Interviewer: The target is aspartate racemase from Burkholderiaceae, possibly a single domain of it: MRTDASFGKDRLGILGGMGSEATAYFLRLLAQRAGAQVDQDHVPFLLLSCPEIPDRSTAIENGDTIVPTMIHARLAQLARAGCGAVAIACNTAHYWCDEFAAALRIPFIDMISATARQTALSGAGSAIVLGTRSTIRYRLYDHALNDAGVHLIEPDDEIVELTSAAISLSKAGDLPGASAQLARSLAACGALHADAVILGCTELPMVVPAGIRGIHLIDSVSCLAEACVQWWRAQSMPDQEVETRLRLRFRMG

The starting design is a 64-residue minibinder: GIRIKTLEMALRANPRDLERLREALRERLGFSQRQIDYVMQIVEDELIKRGGRFIATIDKEVED

Predicted starting complex, target first:
Amino acid sequence: MRTDASFGKDRLGILGGMGSEATAYFLRLLAQRAGAQVDQDHVPFLLLSCPEIPDRSTAIENGDTIVPTMIHARLAQLARAGCGAVAIACNTAHYWCDEFAAALRIPFIDMISATARQTALSGAGSAIVLGTRSTIRYRLYDHALNDAGVHLIEPDDEIVELTSAAISLSKAGDLPGASAQLARSLAACGALHADAVILGCTELPMVVPAGIRGIHLIDSVSCLAEACVQWWRAQSMPDQEVETRLRLRFRMG
Amino acid sequence: GIRIKTLEMALRANPRDLERLREALRERLGFSQRQIDYVMQIVEDELIKRGGRFIATIDKEVED
Repeated sequence: MRTDASFGKDRLGILGGMGSEATAYFLRLLAQRAGAQVDQDHVPFLLLSCPEIPDRSTAIENGDTIVPTMIHARLAQLARAGCGAVAIACNTAHYWCDEFAAALRIPFIDMISATARQTALSGAGSAIVLGTRSTIRYRLYDHALNDAGVHLIEPDDEIVELTSAAISLSKAGDLPGASAQLARSLAACGALHADAVILGCTELPMVVPAGIRGIHLIDSVSCLAEACVQWWRAQSMPDQEVETRLRLRFRMG
Repeated sequence: GIRIKTLEMALRANPRDLERLREALRERLGFSQRQIDYVMQIVEDELIKRGGRFIATIDKEVED
């Protein structure tokens, strides 16, 4: 009997390509967040980069089942290859995340939940989410932010349109144009007085204008990378020794 | 014999308090990075649930 089809390693499975530049950015952050001193400290992973997966927002709007079926099939491939958990480097794809988590036998590391968690831990009591029209319309962040105790402030139509333009320009490779639109969106957020602004699309962090000040940005891609590093480190925790030698207690102060 | 090392820290959900806890776990309790990550996940979950300030107490059994 043979288990090395799995690589015997329980490495992180990554579904990328949505988009390709955003995937490269995620991988860079994964390496940076590892806090590695030597190569062996990094998170081992298997990447499936699948730019052929059709547009996620269009699929949601049309009620299309082909895109979530393709995504599920690729996540299942990562599981069959022996990955110990899977992550998707795309905010909008999380529209189907409950289906993916239910269908998989290994953990699905949820970018939306990871982002809400980090927003709360930053000390923010309120946030605006910048994302695709689908991310906002279908309220992808609402439940996770509420569970984390962060009040969601609704972006107005101007913010949604400016952000959508920034995302489209970024995907088209017009990075200066994307940055200009995102700058306008961030300026419009100022009037809403949120404690934090969540970059809820993988295309946004790369086009944040240089020199932005006075705005607390939460990068969802960074939040996913942090969650993946934490998952990997937890895999090696000696359960028995920790439980028998460590006790945690909490009380209100 | 077995000794107990104890770390007690008042915390709020913010990056400074969380970093202070990470450093204390490493320096005062000698935790590995994996042990620190495990503890931090539990503490962070409690900070999110409770809100406000709370006191975490971490006991480590150490063999002589």

Designer: All structures and binding outcomes here are computed predictions rather than measurements.

Interviewer: The first mutant changes the binder's Lys60 to His. On the second strand, the lysine only grazes the target's Arg245. What happens?

Designer: It outperforms the starting design in silico and becomes the running best. His60 rests against the target's Arg245 and Leu246. A compact, mostly neutral ring probably suits that spot better than a positive charge beside an arginine.

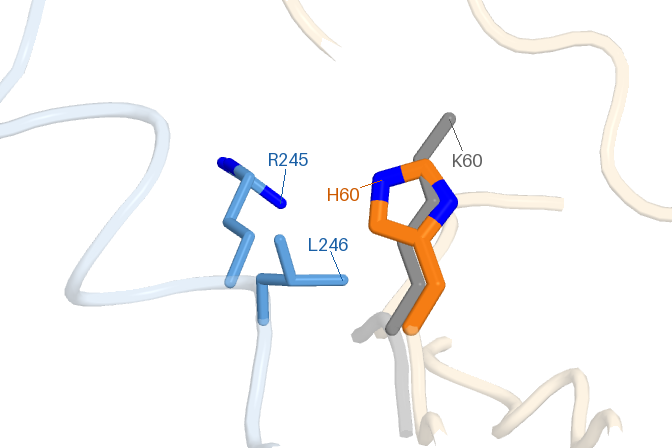
Lys60 to His beside the target's Arg245 and Leu246, with the old side chain gray, the new one orange and target residues blue. Throughout, dashed lines are the polar contacts of just the one model drawn; the text follows the consensus of the predictions, so the two can differ.

Interviewer: What about Ile48 to Val, in the binder's second helix? The isoleucine lies against the target's Arg117, Leu121 and Ala148.

Designer: It performs about level with the running best in silico and is not kept. Valine retains Leu121 and Ala148 and trades Arg117 for Ala120, so a slightly smaller branched side chain seems to serve equally well.

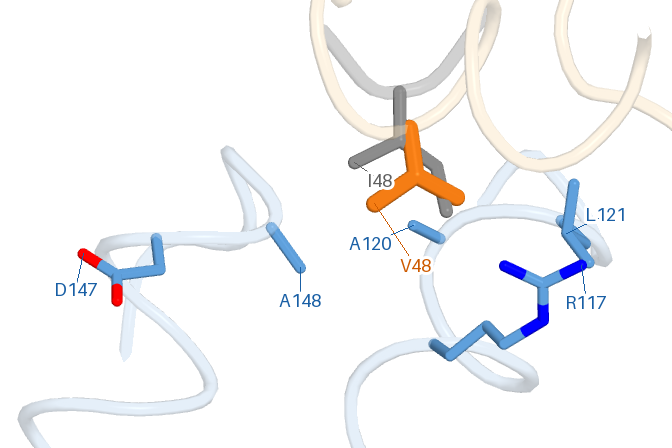
Ile48 to Val, with the target's Arg117, Ala120, Leu121, Asp147 and Ala148.

Interviewer: And Ala13 to Met? This binder loop residue lightly brushes the target from Ala120 to Gly123.

Designer: That mutant is expected to be a weaker binder. Methionine settles against Ala120 and Leu121, but the binder's neighboring Asn14 loses its backbone hydrogen bond to Leu121. The added bulk may push the loop out of position.

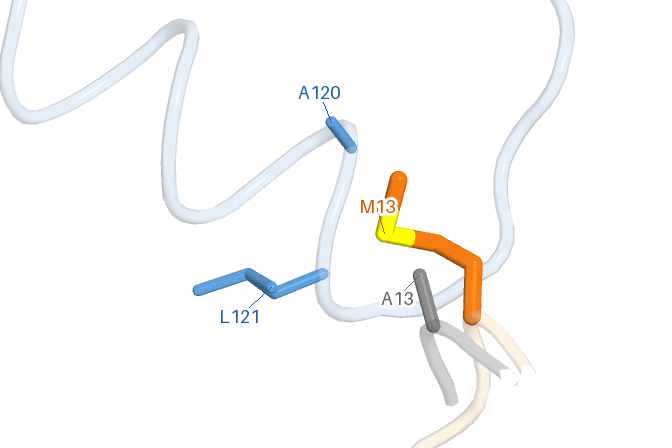
Ala13 to Met, with the target's Ala120 and Leu121.

Interviewer: Take Phe31 to Trp with Asp59 to Tyr. The binder's loop residue Phe31 touches the target's Leu246. Asp59, on the second strand, makes a backbone hydrogen bond to Arg247 and a salt bridge to Arg249.

Designer: The pair underperforms badly in silico, and no reliable bound structure emerges. Crowding by tryptophan or loss of the salt bridge could be responsible, but the two cannot be separated.

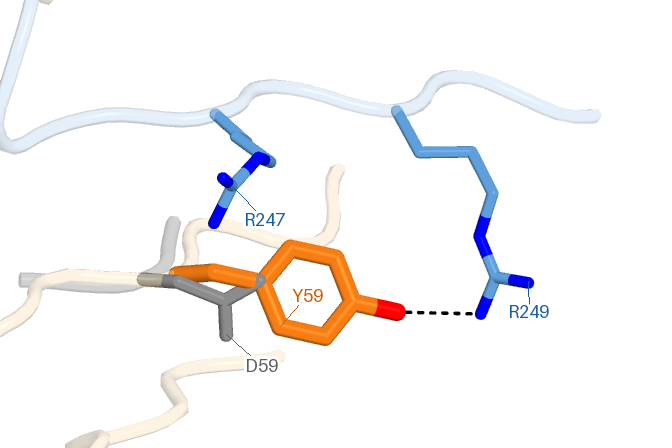
Asp59 to Tyr, with the target's Arg247 and Arg249.

Interviewer: How about Tyr38 to Arg and Asp45 to Glu, both in the second helix? Tyr38 leans on the target's Glu243 and Leu246, while Asp45 pairs with its Arg117.

Designer: This is expected to be a much weaker binder. Glu45 keeps the salt bridge, and Arg38 forms one with Glu243 but leaves Leu246. A new charge pair may be poor compensation for aromatic packing, though the longer acid could also contribute.

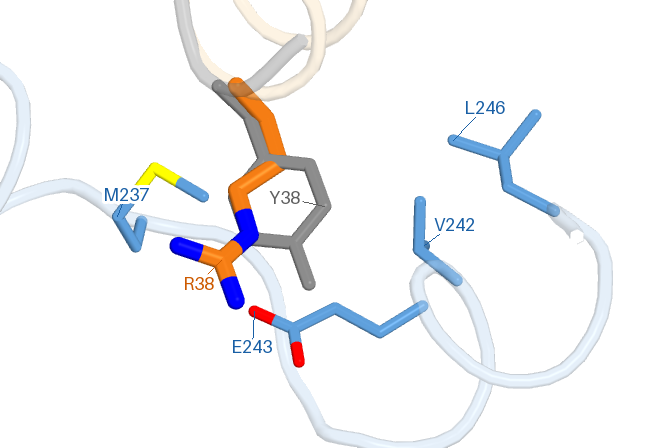
Tyr38 to Arg, with the target's Met237, Val242, Glu243 and Leu246.

Interviewer: Suppose we change Pro15 to His and His60 to Ile. Pro15, in the first helix, meets the target's Ser122, and His60 sits against its Arg245 and Leu246.

Designer: In silico it underperforms by a wide margin, with no dependable placement on the target. Losing either the proline's rigidity or the histidine's fit might explain that.

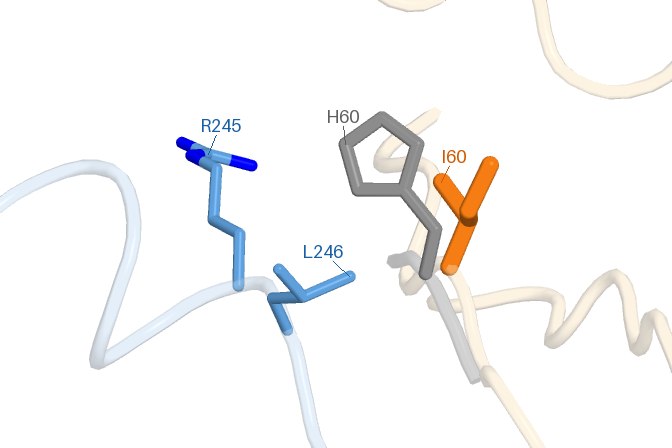
His60 to Ile, overlaid on the earlier design's pose, with the target's Arg245 and Leu246.

Interviewer: What of Phe31 to Leu with Glu61 to Arg? Phe31 contacts the target's Leu246. Glu61, on the second strand, lies along its Arg245 and shares a backbone hydrogen bond with it.

Designer: This one is expected to be a stronger binder, and both mutations join the running best. The two positions keep their contacts, while the binder's Gln35 now reaches Leu246 and its Val39 reaches Leu248. The smaller leucine may let the second helix sit closer, although neither mutation is seen alone. The contacts don't explain why arginine is tolerated beside Arg245.

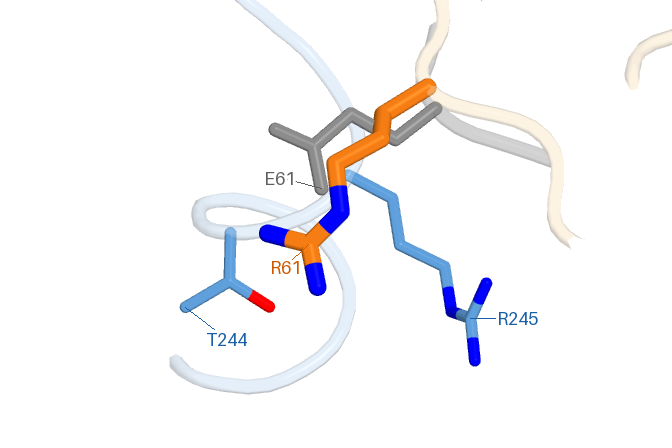
Glu61 to Arg, with the target's Thr244 and Arg245.

Interviewer: Consider Tyr38 to Val and Glu44 to Asp. Tyr38 now touches the target's Val242, Glu243 and Leu246. Glu44, in the same helix, forms a salt bridge with Arg117 and rests on Leu121.

Designer: It falls far short of the running best in silico, and its position on the target is uncertain. Both side chains get shorter, so either may fail to reach its partners.

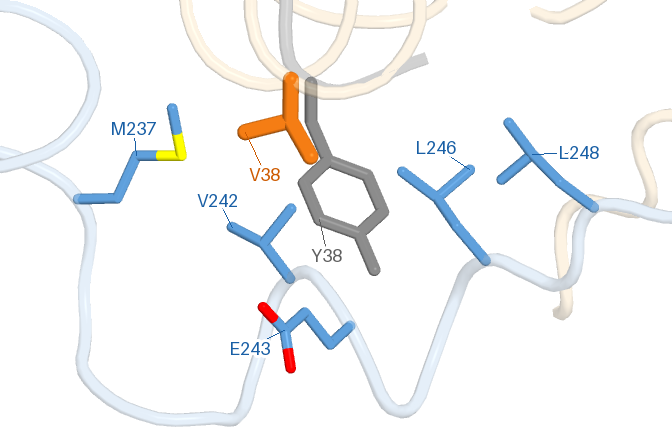
Tyr38 to Val, with the target's Met237, Val242, Glu243, Leu246 and Leu248.

Interviewer: And Glu44 to Tyr with Asp59 to Gly? Those acids pair with the target's Arg117 and Arg249, respectively.

Designer: A much weaker binder is expected, without a trustworthy model of the complex. Removing two negative charges that face arginines is a plausible cause.

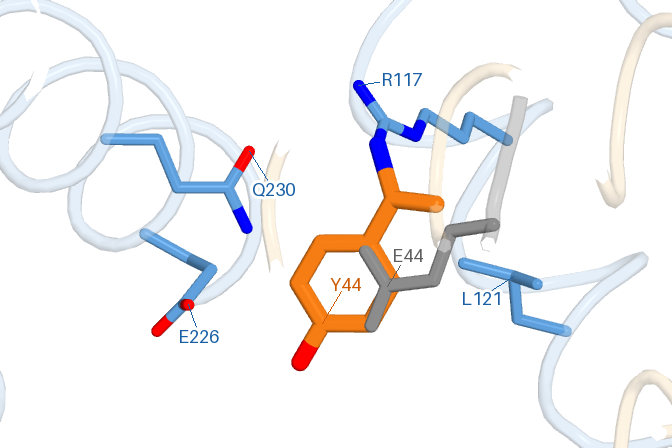
Glu44 to Tyr, with the target's Arg117, Leu121, Glu226 and Gln230.

Interviewer: What if Asp59 to Gly comes with Glu46 to Tyr instead? Asp59 bonds to the target's Arg247 and Arg249, and Glu46, in the second helix, lies against its Phe250.

Designer: That underperforms in silico. Tyr46 still meets Phe250, and Gly59 keeps the backbone bond to Arg247 but loses the salt bridge to Arg249. The binder's Arg61 also ends up near Arg247, so the charge balance probably suffers. The milder drop suggests that Tyr44 adds to the previous mutant's trouble.

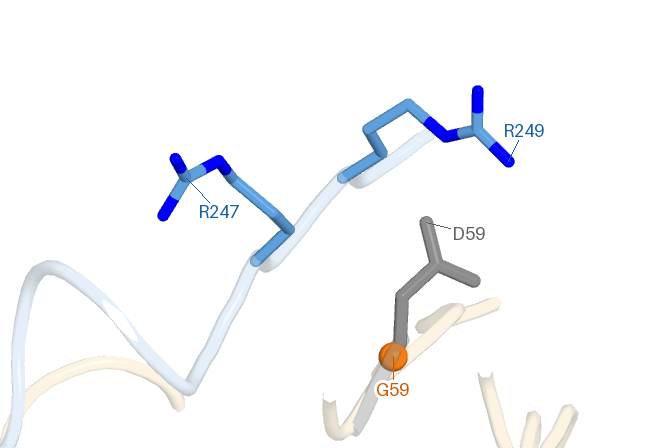
Asp59 to Gly, with the target's Arg247 and Arg249.

Interviewer: How does Ile48 to Phe fare with Ala56 to Gly? Ile48 sits among the target's Arg117, Leu121 and Ala148, and Ala56, on the second strand, touches its Phe250.

Designer: It underperforms severely in silico, leaving no convincing bound arrangement. The ring may be too large for the site, or glycine may loosen the strand while removing a nonpolar contact.

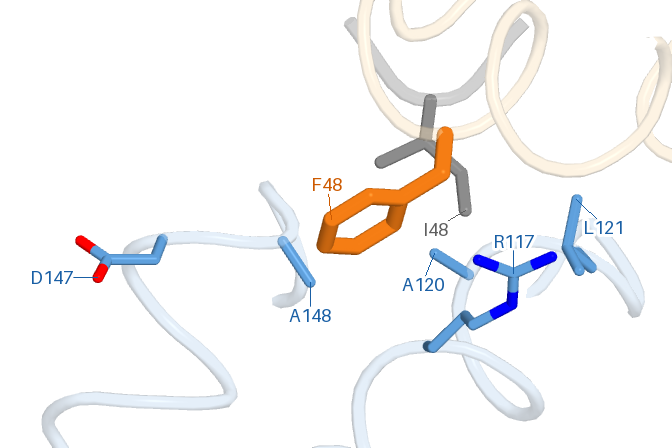
Ile48 to Phe, with the target's Arg117, Ala120, Leu121, Asp147 and Ala148.

Interviewer: Now Asn14 to Gln and Asp37 to Glu. The loop residue Asn14 has a backbone hydrogen bond to the target's Leu121, and Asp37, in the second helix, has a salt bridge to its Arg233.

Designer: The mutant is expected to be a weaker binder. Both interactions survive, Glu37 adds contact with Arg233 and Ala234, and the binder's Arg34 pairs with the target's Asp239. However, the binder's Arg22 comes close to Arg233, and that repulsion may outweigh the gains.

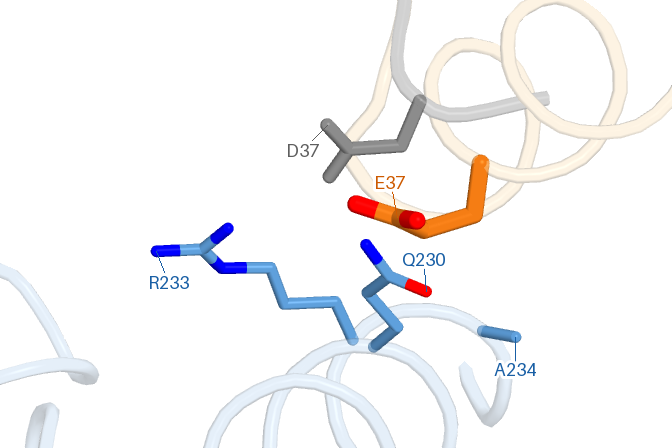
Asp37 to Glu, with the target's Gln230, Arg233 and Ala234.

Interviewer: What about Asp45 to Ala with Ile55 to Val? Asp45 pairs with the target's Arg117. Ile55, on the second strand, shares a backbone hydrogen bond with Arg251 and lies against it and Gly253.

Designer: In silico, it underperforms. Ala45 makes no lasting target contact, and Val55 holds Arg251 but loses Gly253. Either loss could matter, and the binder's Asp37 nestling against Arg233 apparently doesn't compensate.

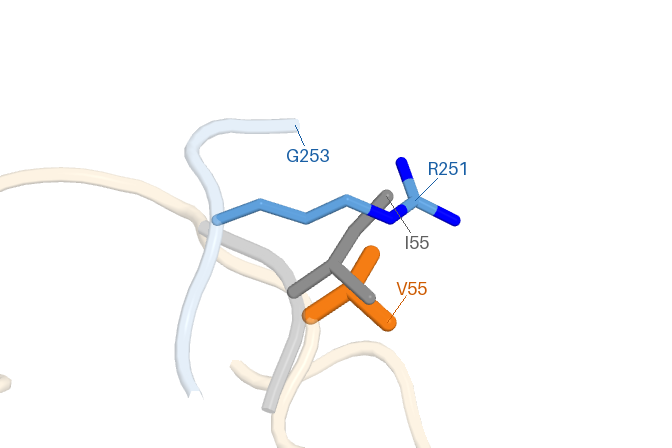
Ile55 to Val, with the target's Arg251 and Gly253.

Interviewer: And Ile48 to Trp with Thr57 to Val? Ile48 contacts the target's Arg117, Leu121 and Ala148. Thr57, on the second strand, rests on Arg249 and bonds to its backbone.

Designer: This is expected to be a far weaker binder, and the prediction finds no settled way to dock it. Valine is about the size of threonine, so I suspect the tryptophan, which would echo the phenylalanine result. Neither aromatic is isolated, though.

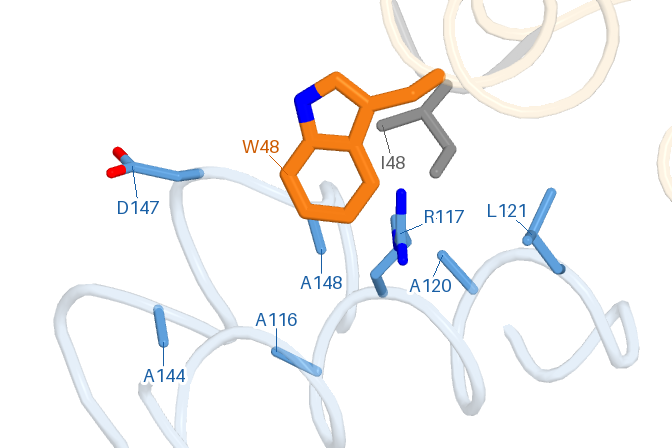
Ile48 to Trp, with target residues including Arg117, Ala120, Leu121 and Ala148.

Interviewer: Take Pro15 to Ala and Ile42 to Thr. Pro15 meets the target's Ser122, while Ile42, in the second helix, packs against its Leu248 and Phe250.

Designer: It underperforms the running best in silico. Ala15 only skims Leu121 and Ser122. Thr42 keeps both partners but brings a hydroxyl into a greasy patch, so poorer packing at either site is plausible.

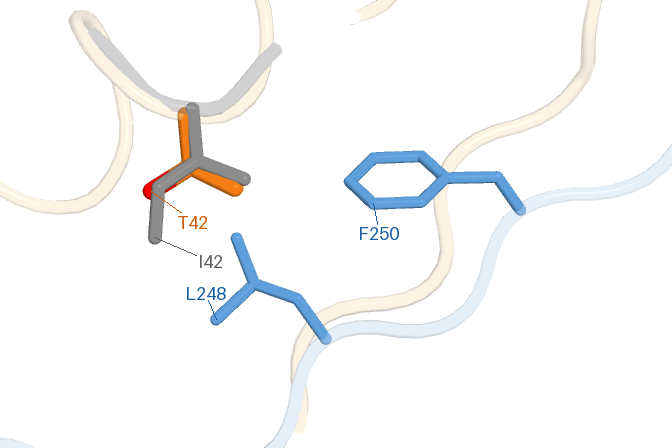
Ile42 to Thr, with the target's Leu248 and Phe250.

Interviewer: What happens with Tyr38 to Lys and His60 to Tyr? Tyr38 covers the target's Val242, Glu243 and Leu246, and His60 adjoins its Arg245 and Leu246.

Designer: We expect a much weaker binder. Tyr60 keeps the histidine's partners, whereas Lys38 retains only Val242. Every replacement of Tyr38 accompanies a large drop, which points to its ring being important, although each comes with another mutation.

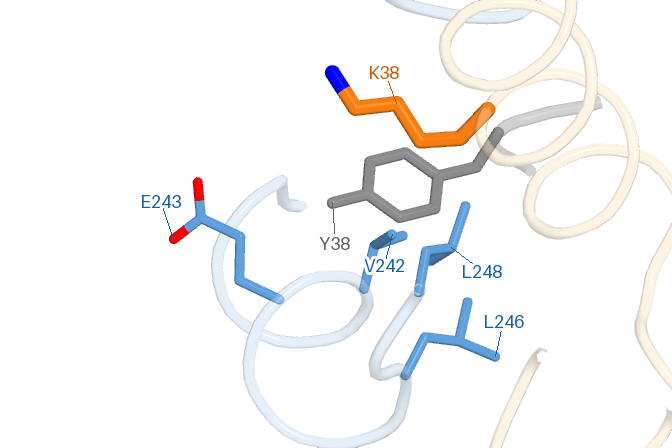
Tyr38 to Lys, with the target's Val242, Glu243, Leu246 and Leu248.

Interviewer: How about Phe54 to Met with Asp59 to Glu, both on the second strand? Phe54 touches the target's Phe250, and Asp59 has its backbone bond to Arg247 and salt bridge to Arg249.

Designer: The pair outperforms in silico and is carried into the running best. All those contacts persist, and the binder's Arg50 now lies against Phe250 too. Flexible methionine may make room for it, or glutamate may reach Arg249 more comfortably. The credit can't be divided.

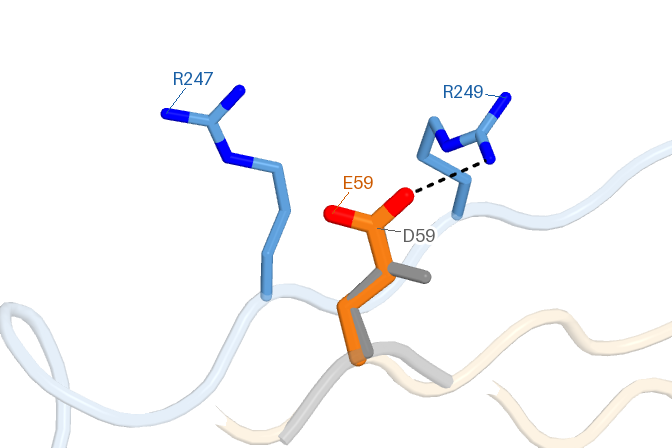
Asp59 to Glu, with the target's Arg247 and Arg249.

Interviewer: And Asp45 to Ile with Ile55 to Trp? Asp45 pairs with the target's Arg117, while Ile55 bonds to the backbone of Arg251 and touches it, Met252 and Gly253.

Designer: That underperforms heavily in silico. Ile45 has no stable target contact, and the binder's Glu44 loses its own salt bridge to Arg117. Trp55 holds only Arg251. Leaving Arg117 without either acid is probably costly, though the tryptophan may also fit poorly.

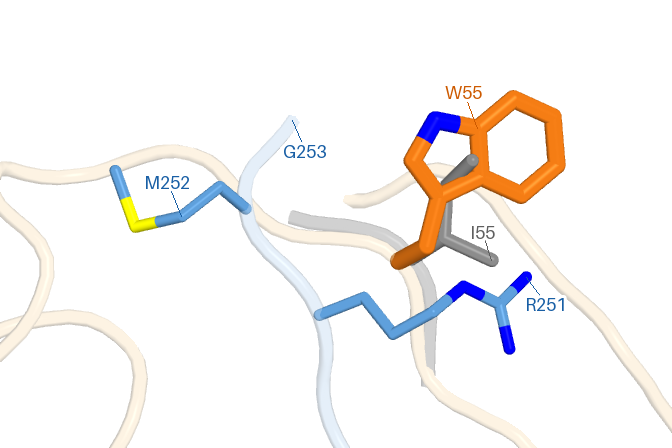
Ile55 to Trp, with the target's Arg251, Met252 and Gly253.

Interviewer: Which design is best overall?

Designer: The one combining Phe31 to Leu, Phe54 to Met, Asp59 to Glu, Lys60 to His and Glu61 to Arg. It is expected to be a much stronger binder than the starting design, and its interface is predicted with confidence.

Its sequence is: GIRIKTLEMALRANPRDLERLREALRERLGLSQRQIDYVMQIVEDELIKRGGRMIATIEHRVED

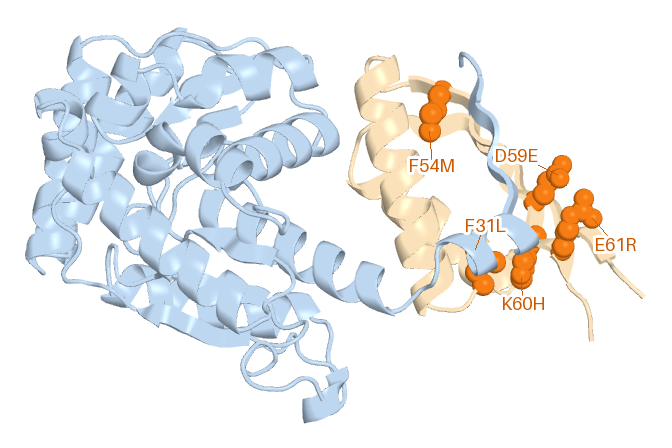
The final complex, with the target pale blue, the binder pale orange and side chains that differ from the start as orange spheres.

Interviewer: So what does this target want from a binder?

Designer: The predictions favor a strand whose residues 55, 57, 59 and 61 bond to the backbone of the target's Arg251, Arg249, Arg247 and Arg245. Beside it, they favor nonpolar cover for the target's Val242, Leu246, Leu248 and Phe250, supplied by the binder's Leu31, Tyr38, Val39, Ile42, Met54 and Ala56. They also favor acids facing the target's arginines: the binder's Glu44 and Asp45 at Arg117, Asp37 at Arg233, and Glu59 at Arg249.

The clearest evidence, from single mutations, supports histidine over lysine at binder position 60, a small residue at 13, and isoleucine or valine at 48. The paired mutations suggest, less firmly, keeping Pro15 and Ile55 and avoiding large aromatics at 48, a polar residue at 42, replacement of Tyr38, and loss of the acids facing Arg117 and Arg249.